The target was a DUF5329 domain-containing protein from a Deltaproteobacteria bacterium. Its site combined a helical face with neighbouring strands and loops, and offered a nanobody both basic side chains and surfaces for packing.

Target sequence: MKNLTIATFWLFLLFAASSSLYAESPAVEKQKIEALIKQVSDLKEAKFIRNGSTYEVSSALRLLHGKWDANAAEIKTARDFIDKIASVSGTSGKPYLIRFKDGREITSREYLLAELQKLEP

Starting nanobody: QVQLQESGGGLVQAGGSLTLSCAVSGLTGSIDAMGWFRQAPGKEREFVAAISWSGGSTYYTDSVKGRFTISRDNAKNTVFLQMNSLKPEDTAVYYCAADFFIPPENVGRSDEYDYWGQGTQVTVSS

Here is the predicted structure of the unmutated complex.
């Protein structure tokens, strides 16, 4: 009885501490998402590829903002934004691609995760 | 949270008319494109009609031109499909679709639409 209670208390403390290590404040996470969107907007010469169709960056920004606004309740972190909004077509499941001026292509997810890493020490 | 709901389907005699409607709820942003697609048994889903804000126009597949009219009520984020001169080959499940941005040349591509309704059955008897 007493030993079980002590073990339950320690497990609860470990769980609570682990939870706090994974989350920044909502304002900080929103700032990260806005910084990621800014990085995309600064890609003036790049193209956004959705389901094999080429989009101008301005069109991609409209799409990302619309999806974010529609799913705001589910987006708590910058990683949520990348995974749930900016990575794949909702219908086809195909990854979004970014084609740079030099012709190099990477997934939107790969690009944004790399940019997010620069924002998080 | 974004939901599309079709209504207005049913059974109609050839030559008759139906009006389908599609209401969008759960939005905080503006829809740029709304469209209708249909799927007959054993066939692939096909484009019927779309309306595009960024394109400033309406779009139709050839087999429905002159018979179907798409329109919208922007105040309610609702799109309508008026179907006149219905034929047995118009029998299908009709799906409403929407997206926040589609280039006008792509409004007929189903993989460009991220939001879909559950569908409404239209049956045209001979």
């Amino acid at each position: 009885m007493k030993n079980l209670t002590i073990a339950t208390f320690w497990l609860f403390l470990l769980f609570a501490a682990s939870s706090s290590l994974y989350a920044e404040s909502p304002a900080v996470e929103k700032q990260k998402i806005e910084a990621l969107i800014k990085q995309v907007s600064d890609l003036k010469e790049a193209k956004f590829i959705r389901n094999g169709s080429t989009y101008e960056v301005s069109s991609a920004l409209r799409l990302l903002h619309g999806k974010w606004d529609a799913n705001a309740a589910e987006i708590k972190t910058a990683r949520d934004f990348i995974d749930k909004i900016a990575s794949v077509s909702g219908t086809s499941g195909k990854p979004y691609l970014i084609r740079f001026k030099d012709g190099r292509e990477i997934t939107s997810r790969e690009y944004l995760l790399a940019e997010l890493q620069k924002l998080e020490p | 949270q974004v939901q599309l709901q079709e209504s207005g389907g049913g059974l109609v005699q050839a030559g008759g008319s139906l009006t389908l409607s599609c209401a969008v709820s759960g939005l905080t942003g503006s829809i740029d494109a709304m469209g209708w697609f249909r799927q007959a048994p054993g066939k692939e889903r096909e484009f019927v009609a779309a309306i595009s804000w960024s394109g400033g126009s309406t779009y139709y597949t050839d087999s429905v031109k002159g018979r179907f009219t798409i329109s919208r009520d922007n105040a309610k984020n609702t799109v309508f499909l008026q179907m006149n001169s219905l034929k047995p080959e118009d029998t299908a499940v009709y799906y409403c679709a929407a997206d926040f941005f589609i280039p006008p040349e792509n409004v007929g591509r189903s993989d460009e639409y991220d939001y879909w309704g559950q569908g409404t059955q239209v049956t045209v008897s001979s």

All structures were predicted, and every outcome was computed from them rather than measured. Residues are numbered sequentially along each chain, not by an antibody scheme. The starting nanobody, which engaged the site mostly through CDR3, served as the first lead.

## Trial 1: F100L/D114K

F100L/D114K altered two CDR3 residues. Phe100 had rested against the target's helical Gly66, Lys67 and Ala70, while Asp114 had formed a salt bridge with target Arg50 and a hydrogen bond to the Gly90 backbone. The variant ranked worse and was dropped. It had no reliable pose; a lysine facing arginine may have been repelled, though the smaller leucine could also have contributed.

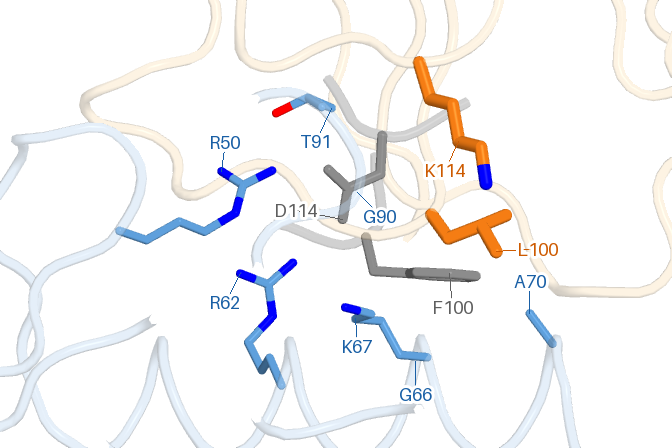
D114K and F100L near target Arg50, Gly66, Lys67, Ala70 and Gly90, with old side chains gray, new ones orange and target residues blue. In every panel, a dashed line is a polar contact in that particular model; the text follows the consensus of the predictions, so the two can differ.

## Trial 2: F101Y/N106S

Before F101Y/N106S, CDR3 Phe101 lay against target Tyr55, Ser59 and Arg62, its backbone hydrogen-bonded to Arg50, and binder Asn106 bonded to target Ser53. The pair was predicted to strengthen binding and became the current lead. Tyr101 kept the phenylalanine's contacts except Tyr55, while Ser106 only grazed Ser53. These reduced contacts did not explain the gain.

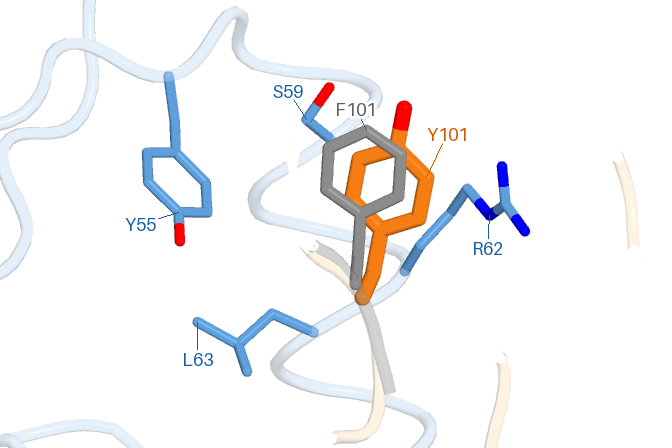
F101Y beside target Tyr55, Ser59, Arg62 and Leu63.

## Trial 3: S54Y/P103N

S54Y/P103N replaced CDR2 Ser54, which hydrogen-bonded to target Arg62, and CDR3 Pro103, which sat against target Tyr55. The variant ranked far worse than the current lead and could not be placed with confidence. Tyrosine may have crowded the serine's position, or the loop may have needed proline's rigidity and nonpolar ring.

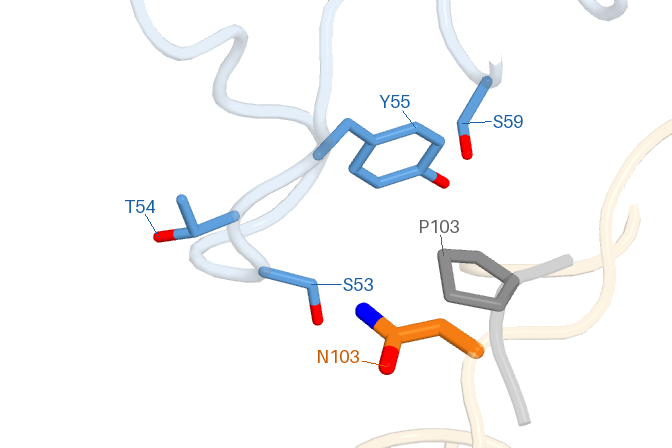
P103N with target Ser53, Thr54, Tyr55 and Ser59.

## Trial 4: E112Q/Y113R

E112Q/Y113R changed neighbours in CDR3. Glu112 had engaged target Arg50 through a salt bridge, packing and a backbone hydrogen bond, and had also bonded to Tyr55. The backbone of binder Tyr113 had bonded to target Thr91. Together the mutations were predicted to diminish binding greatly and were discarded. No dependable pose emerged. Added positive charge near a basic site was one possible cause, and loss of the aromatic ring another.

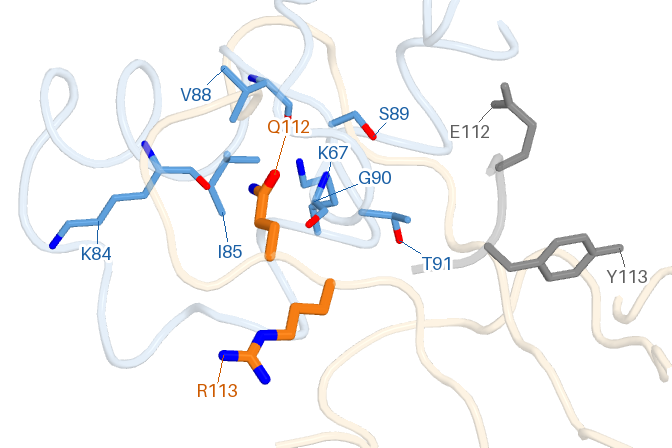
E112Q and Y113R, overlaid on the earlier design's pose, with target Lys67, Ser89, Gly90 and Thr91.

## Trial 5: S30Y/Y113L

S30Y/Y113L enlarged CDR1 Ser30, which lay against target Gly66, and again replaced Tyr113, the backbone partner of target Thr91. This was expected to hurt considerably, so the current lead stayed. The pose was uncertain. A second setback involving Tyr113 suggested that its ring supported the loop, although neither trial changed it alone.

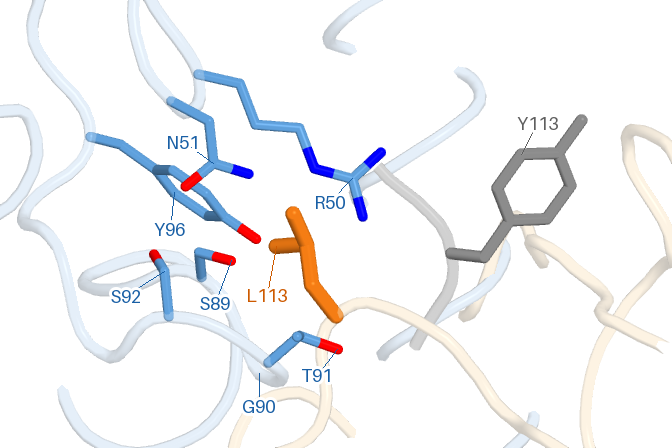
Y113L, overlaid on the earlier design's pose, near target Arg50, Thr91 and Tyr96.

## Trial 6: F100Q/D114S

F100Q/D114S put neutral polar residues at two CDR3 positions. In the current lead, Phe100 covered target Leu63, Gly66, Lys67 and Ala70, and Asp114 paired with target Arg50, touched Gly90 and hydrogen-bonded to Thr91. The variant ranked far worse, with no trustworthy model of the complex. Glutamine probably covered the helix poorly, and serine could not supply a salt bridge.

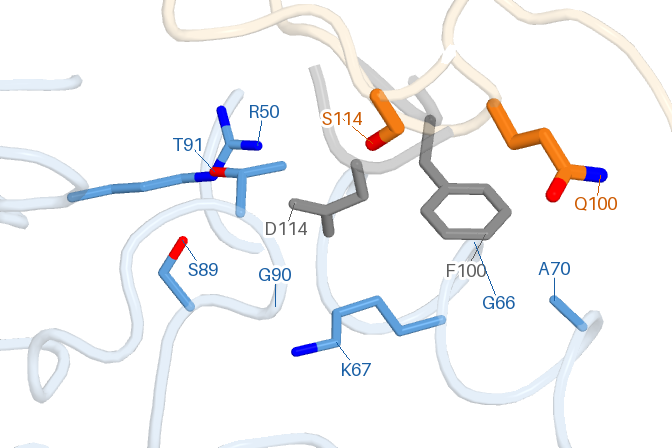
D114S and F100Q with target Arg50, Gly66, Lys67, Ala70 and Thr91.

## Trial 7: L27M/P103T

L27M/P103T exchanged CDR1 Leu27, in contact with target Ala70, and Pro103, the CDR3 partner of target Tyr55. Binding was predicted to weaken sharply, and neither mutation was kept. The new contacts could not be assigned. Since methionine resembles leucine, the repeated loss of proline seemed the likelier cause.

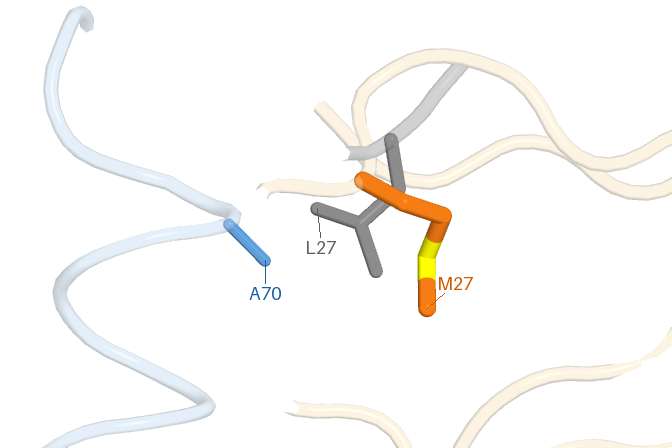
L27M beside target Ala70.

## Trial 8: D114T/Y115Q

D114T/Y115Q removed the CDR3 carboxylate linking target Arg50 and Thr91, along with binder Tyr115, which only brushed target Asn71. The current lead remained, as the variant ranked far worse and lacked a reliable pose. Lysine, serine and threonine at position 114 had now all accompanied losses, suggesting a need for the acid, though each came with a second mutation.

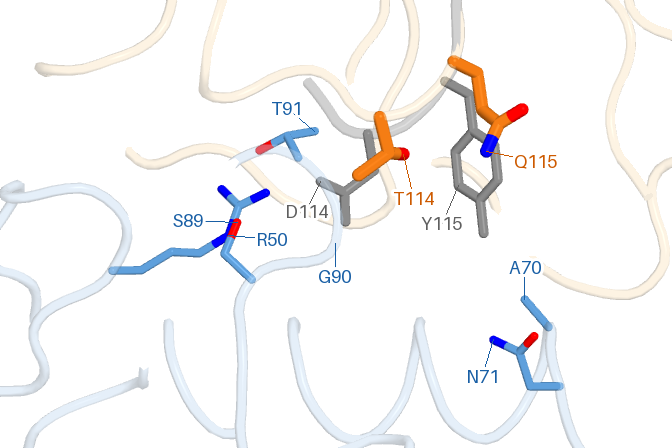
D114T and Y115Q near target Arg50, Asn71, Gly90 and Thr91.

## Trial 9: L27D/D99G

L27D/D99G put a charge where binder Leu27 met target Ala70 and removed CDR3 Asp99, another salt-bridge partner of target Arg50. The pair was expected to hurt badly and was set aside. With the pose unresolved, lost nonpolar contact, lost charge pairing and glycine's flexibility all remained plausible reasons.

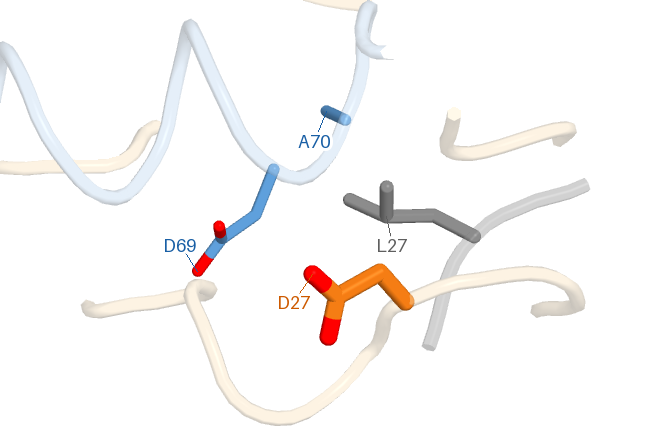
L27D with target Asp69 and Ala70.

## Trial 10: D99A/Y101N

D99A/Y101N affected two CDR3 partners of target Arg50: Asp99, through its charge, and Tyr101, through its backbone. The tyrosine also leaned on target Ser59 and Arg62. A large weakening of binding was predicted, leaving the current lead in place. No pose was convincing, perhaps because alanine could not pair with arginine and asparagine offered little packing surface.

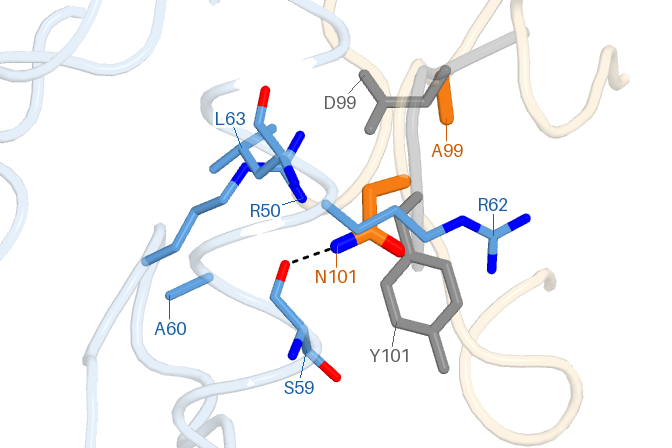
Y101N and D99A near target Arg50, Ser59, Arg62 and Leu63.

## Trial 11: F100L/S106A

F100L/S106A trimmed binder Phe100, which spanned the target helix from Leu63 to Ala70, and Ser106, which scarcely reached target Ser53. The variant ranked far worse and was not retained. Its placement was uncertain, but the serine had little contact to lose, so leucine probably failed to replace the broad, flat ring over Gly66.

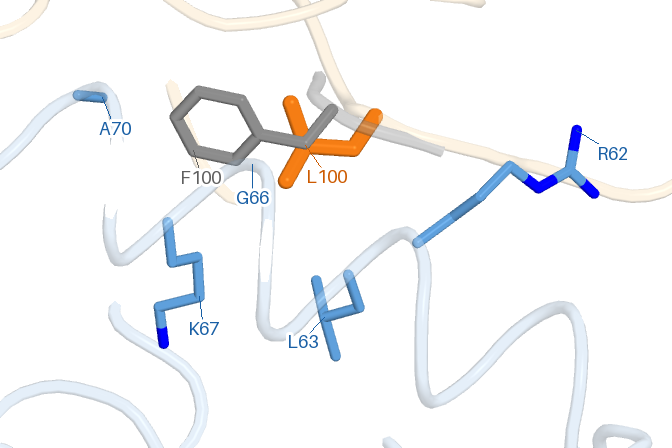
F100L with target Arg62, Leu63, Gly66, Lys67 and Ala70.

## Trial 12: A33T/E112Q

A33T/E112Q changed CDR1 Ala33, which had no persistent target contact, and CDR3 Glu112, which formed a salt bridge with target Arg50 and bonded to Tyr55. The pair was predicted to boost binding greatly and became the current lead.

Gln112 gave up the salt bridge, kept the other contacts and added a hydrogen bond to the Arg50 backbone. An amide can donate such a bond where a carboxylate cannot, which may explain the gain. Thr33 made no lasting target contact but could have acted indirectly. In hindsight, Y113R was the likelier problem in trial 4.

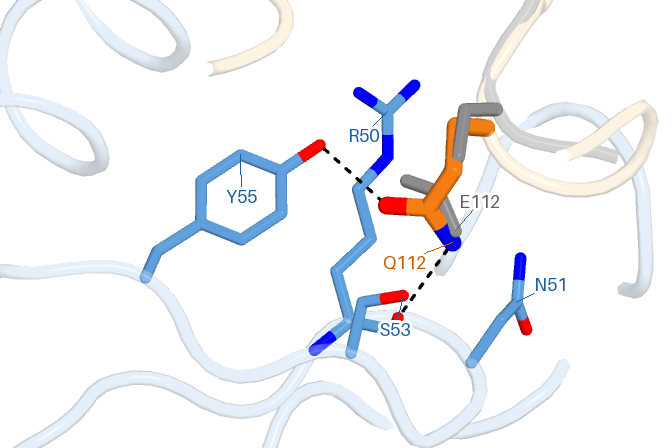
E112Q beside target Arg50, Asn51, Ser53 and Tyr55.

## Trial 13: I31P/S106P

I31P/S106P placed prolines at CDR1 Ile31, which had no consistent target contact, and CDR3 Ser106, which grazed target Ser53. The variant ranked far worse than the current lead and gave no dependable pose. Proline restricts the backbone and removes its hydrogen-bond donor, so either loop may have been distorted.

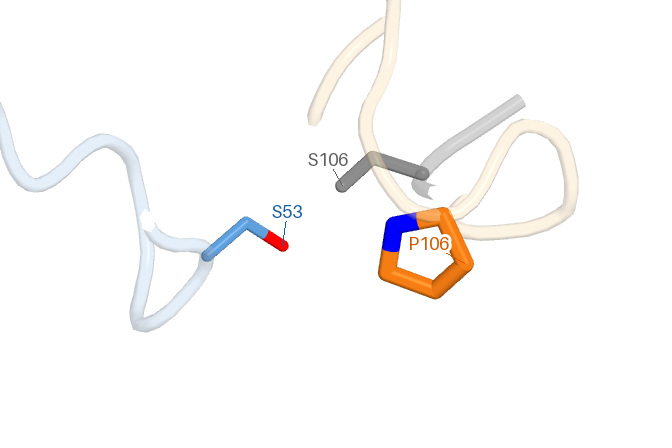
S106P, overlaid on the earlier design's pose, beside target Ser53.

## Trial 14: S106L/R109K

S106L/R109K enlarged the same serine near target Ser53 and replaced CDR3 Arg109, which hydrogen-bonded to target Ser53 and the Asn51 backbone. The mutations were expected to help, and both entered the current lead. Leu106 settled against Ser53 and Tyr55, Lys109 only brushed Ser53, and binder Phe100 regained contact with target Leu63. The added packing plausibly outweighed the lost hydrogen bonds, although neither mutation was tested alone.

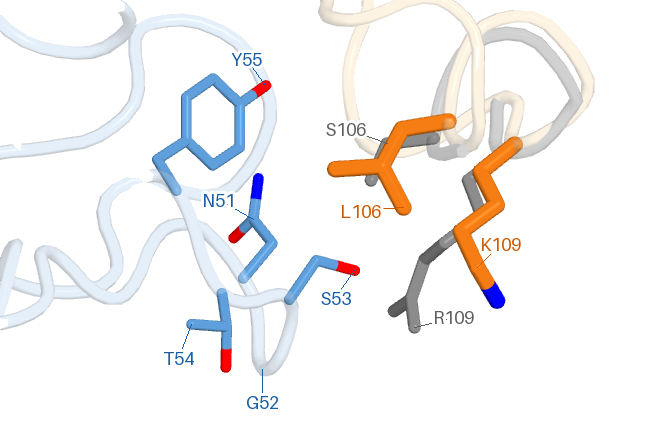
S106L and R109K with target Asn51, Ser53 and Tyr55.

## Trial 15: Y101V/I102F

Y101V/I102F replaced CDR3 Tyr101, which rested on target Ser59 and Arg62, and Ile102, which lightly touched target Arg50 and Tyr55. The variant ranked far worse and was dropped.

Val101 reached target Tyr55, Ser59, Arg62 and Leu63, and binder Asp32 gained packing against Arg62, but Phe102 found no stable target partner. Binder Ser30 left target Gly66, while Ser54 and Gln112 lost their bonds to target Arg62 and the Arg50 backbone, respectively. Local packing had apparently come at the cost of the fit across all three CDRs.

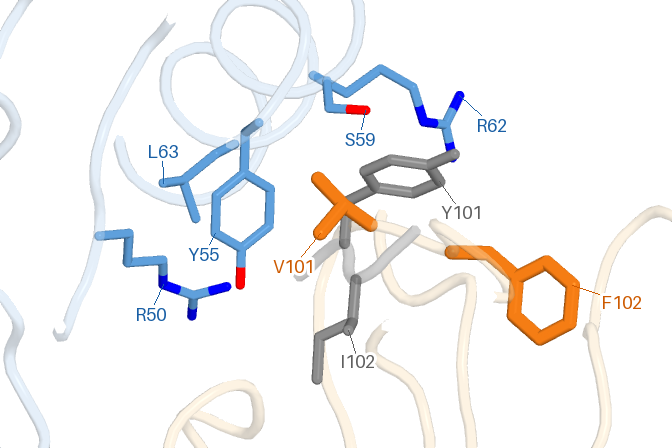
Y101V and I102F near target Arg50, Tyr55, Ser59, Arg62 and Leu63.

## The resulting design

The best design came from trial 14. It carried A33T/F101Y/N106L/R109K/E112Q, ranked far better than the start and had a confidently predicted interface.

Final nanobody: QVQLQESGGGLVQAGGSLTLSCAVSGLTGSIDTMGWFRQAPGKEREFVAAISWSGGSTYYTDSVKGRFTISRDNAKNTVFLQMNSLKPEDTAVYYCAADFYIPPELVGKSDQYDYWGQGTQVTVSS

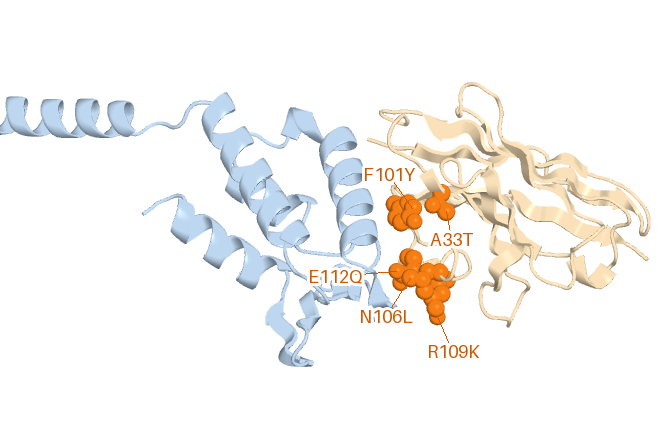
The whole final complex, with the target pale blue, the binder pale orange and side chains that differ from the start as orange spheres.

The predictions favored a binder that surrounded target Arg50 with acids at positions 99 and 114 and a neutral amide at 112. On the target helix they favored aromatic residues, Phe100 over Gly66 and Tyr101 against Ser59 and Arg62. Binder Asp32 and Ser54 also held Arg62, while Leu27 and Ser30 met target Ala70 and Gly66. Nonpolar Pro103 and Leu106 suited target Tyr55, and the backbones of binder Asp111 and Tyr113 bonded to target Asn51 and Thr91.

Because mutations came in pairs, these preferences remained inferences. The predictions argued against removing the acids at binder positions 99 and 114, replacing the rings at 100, 101, 103 or 113, or introducing prolines at 31 and 106 together.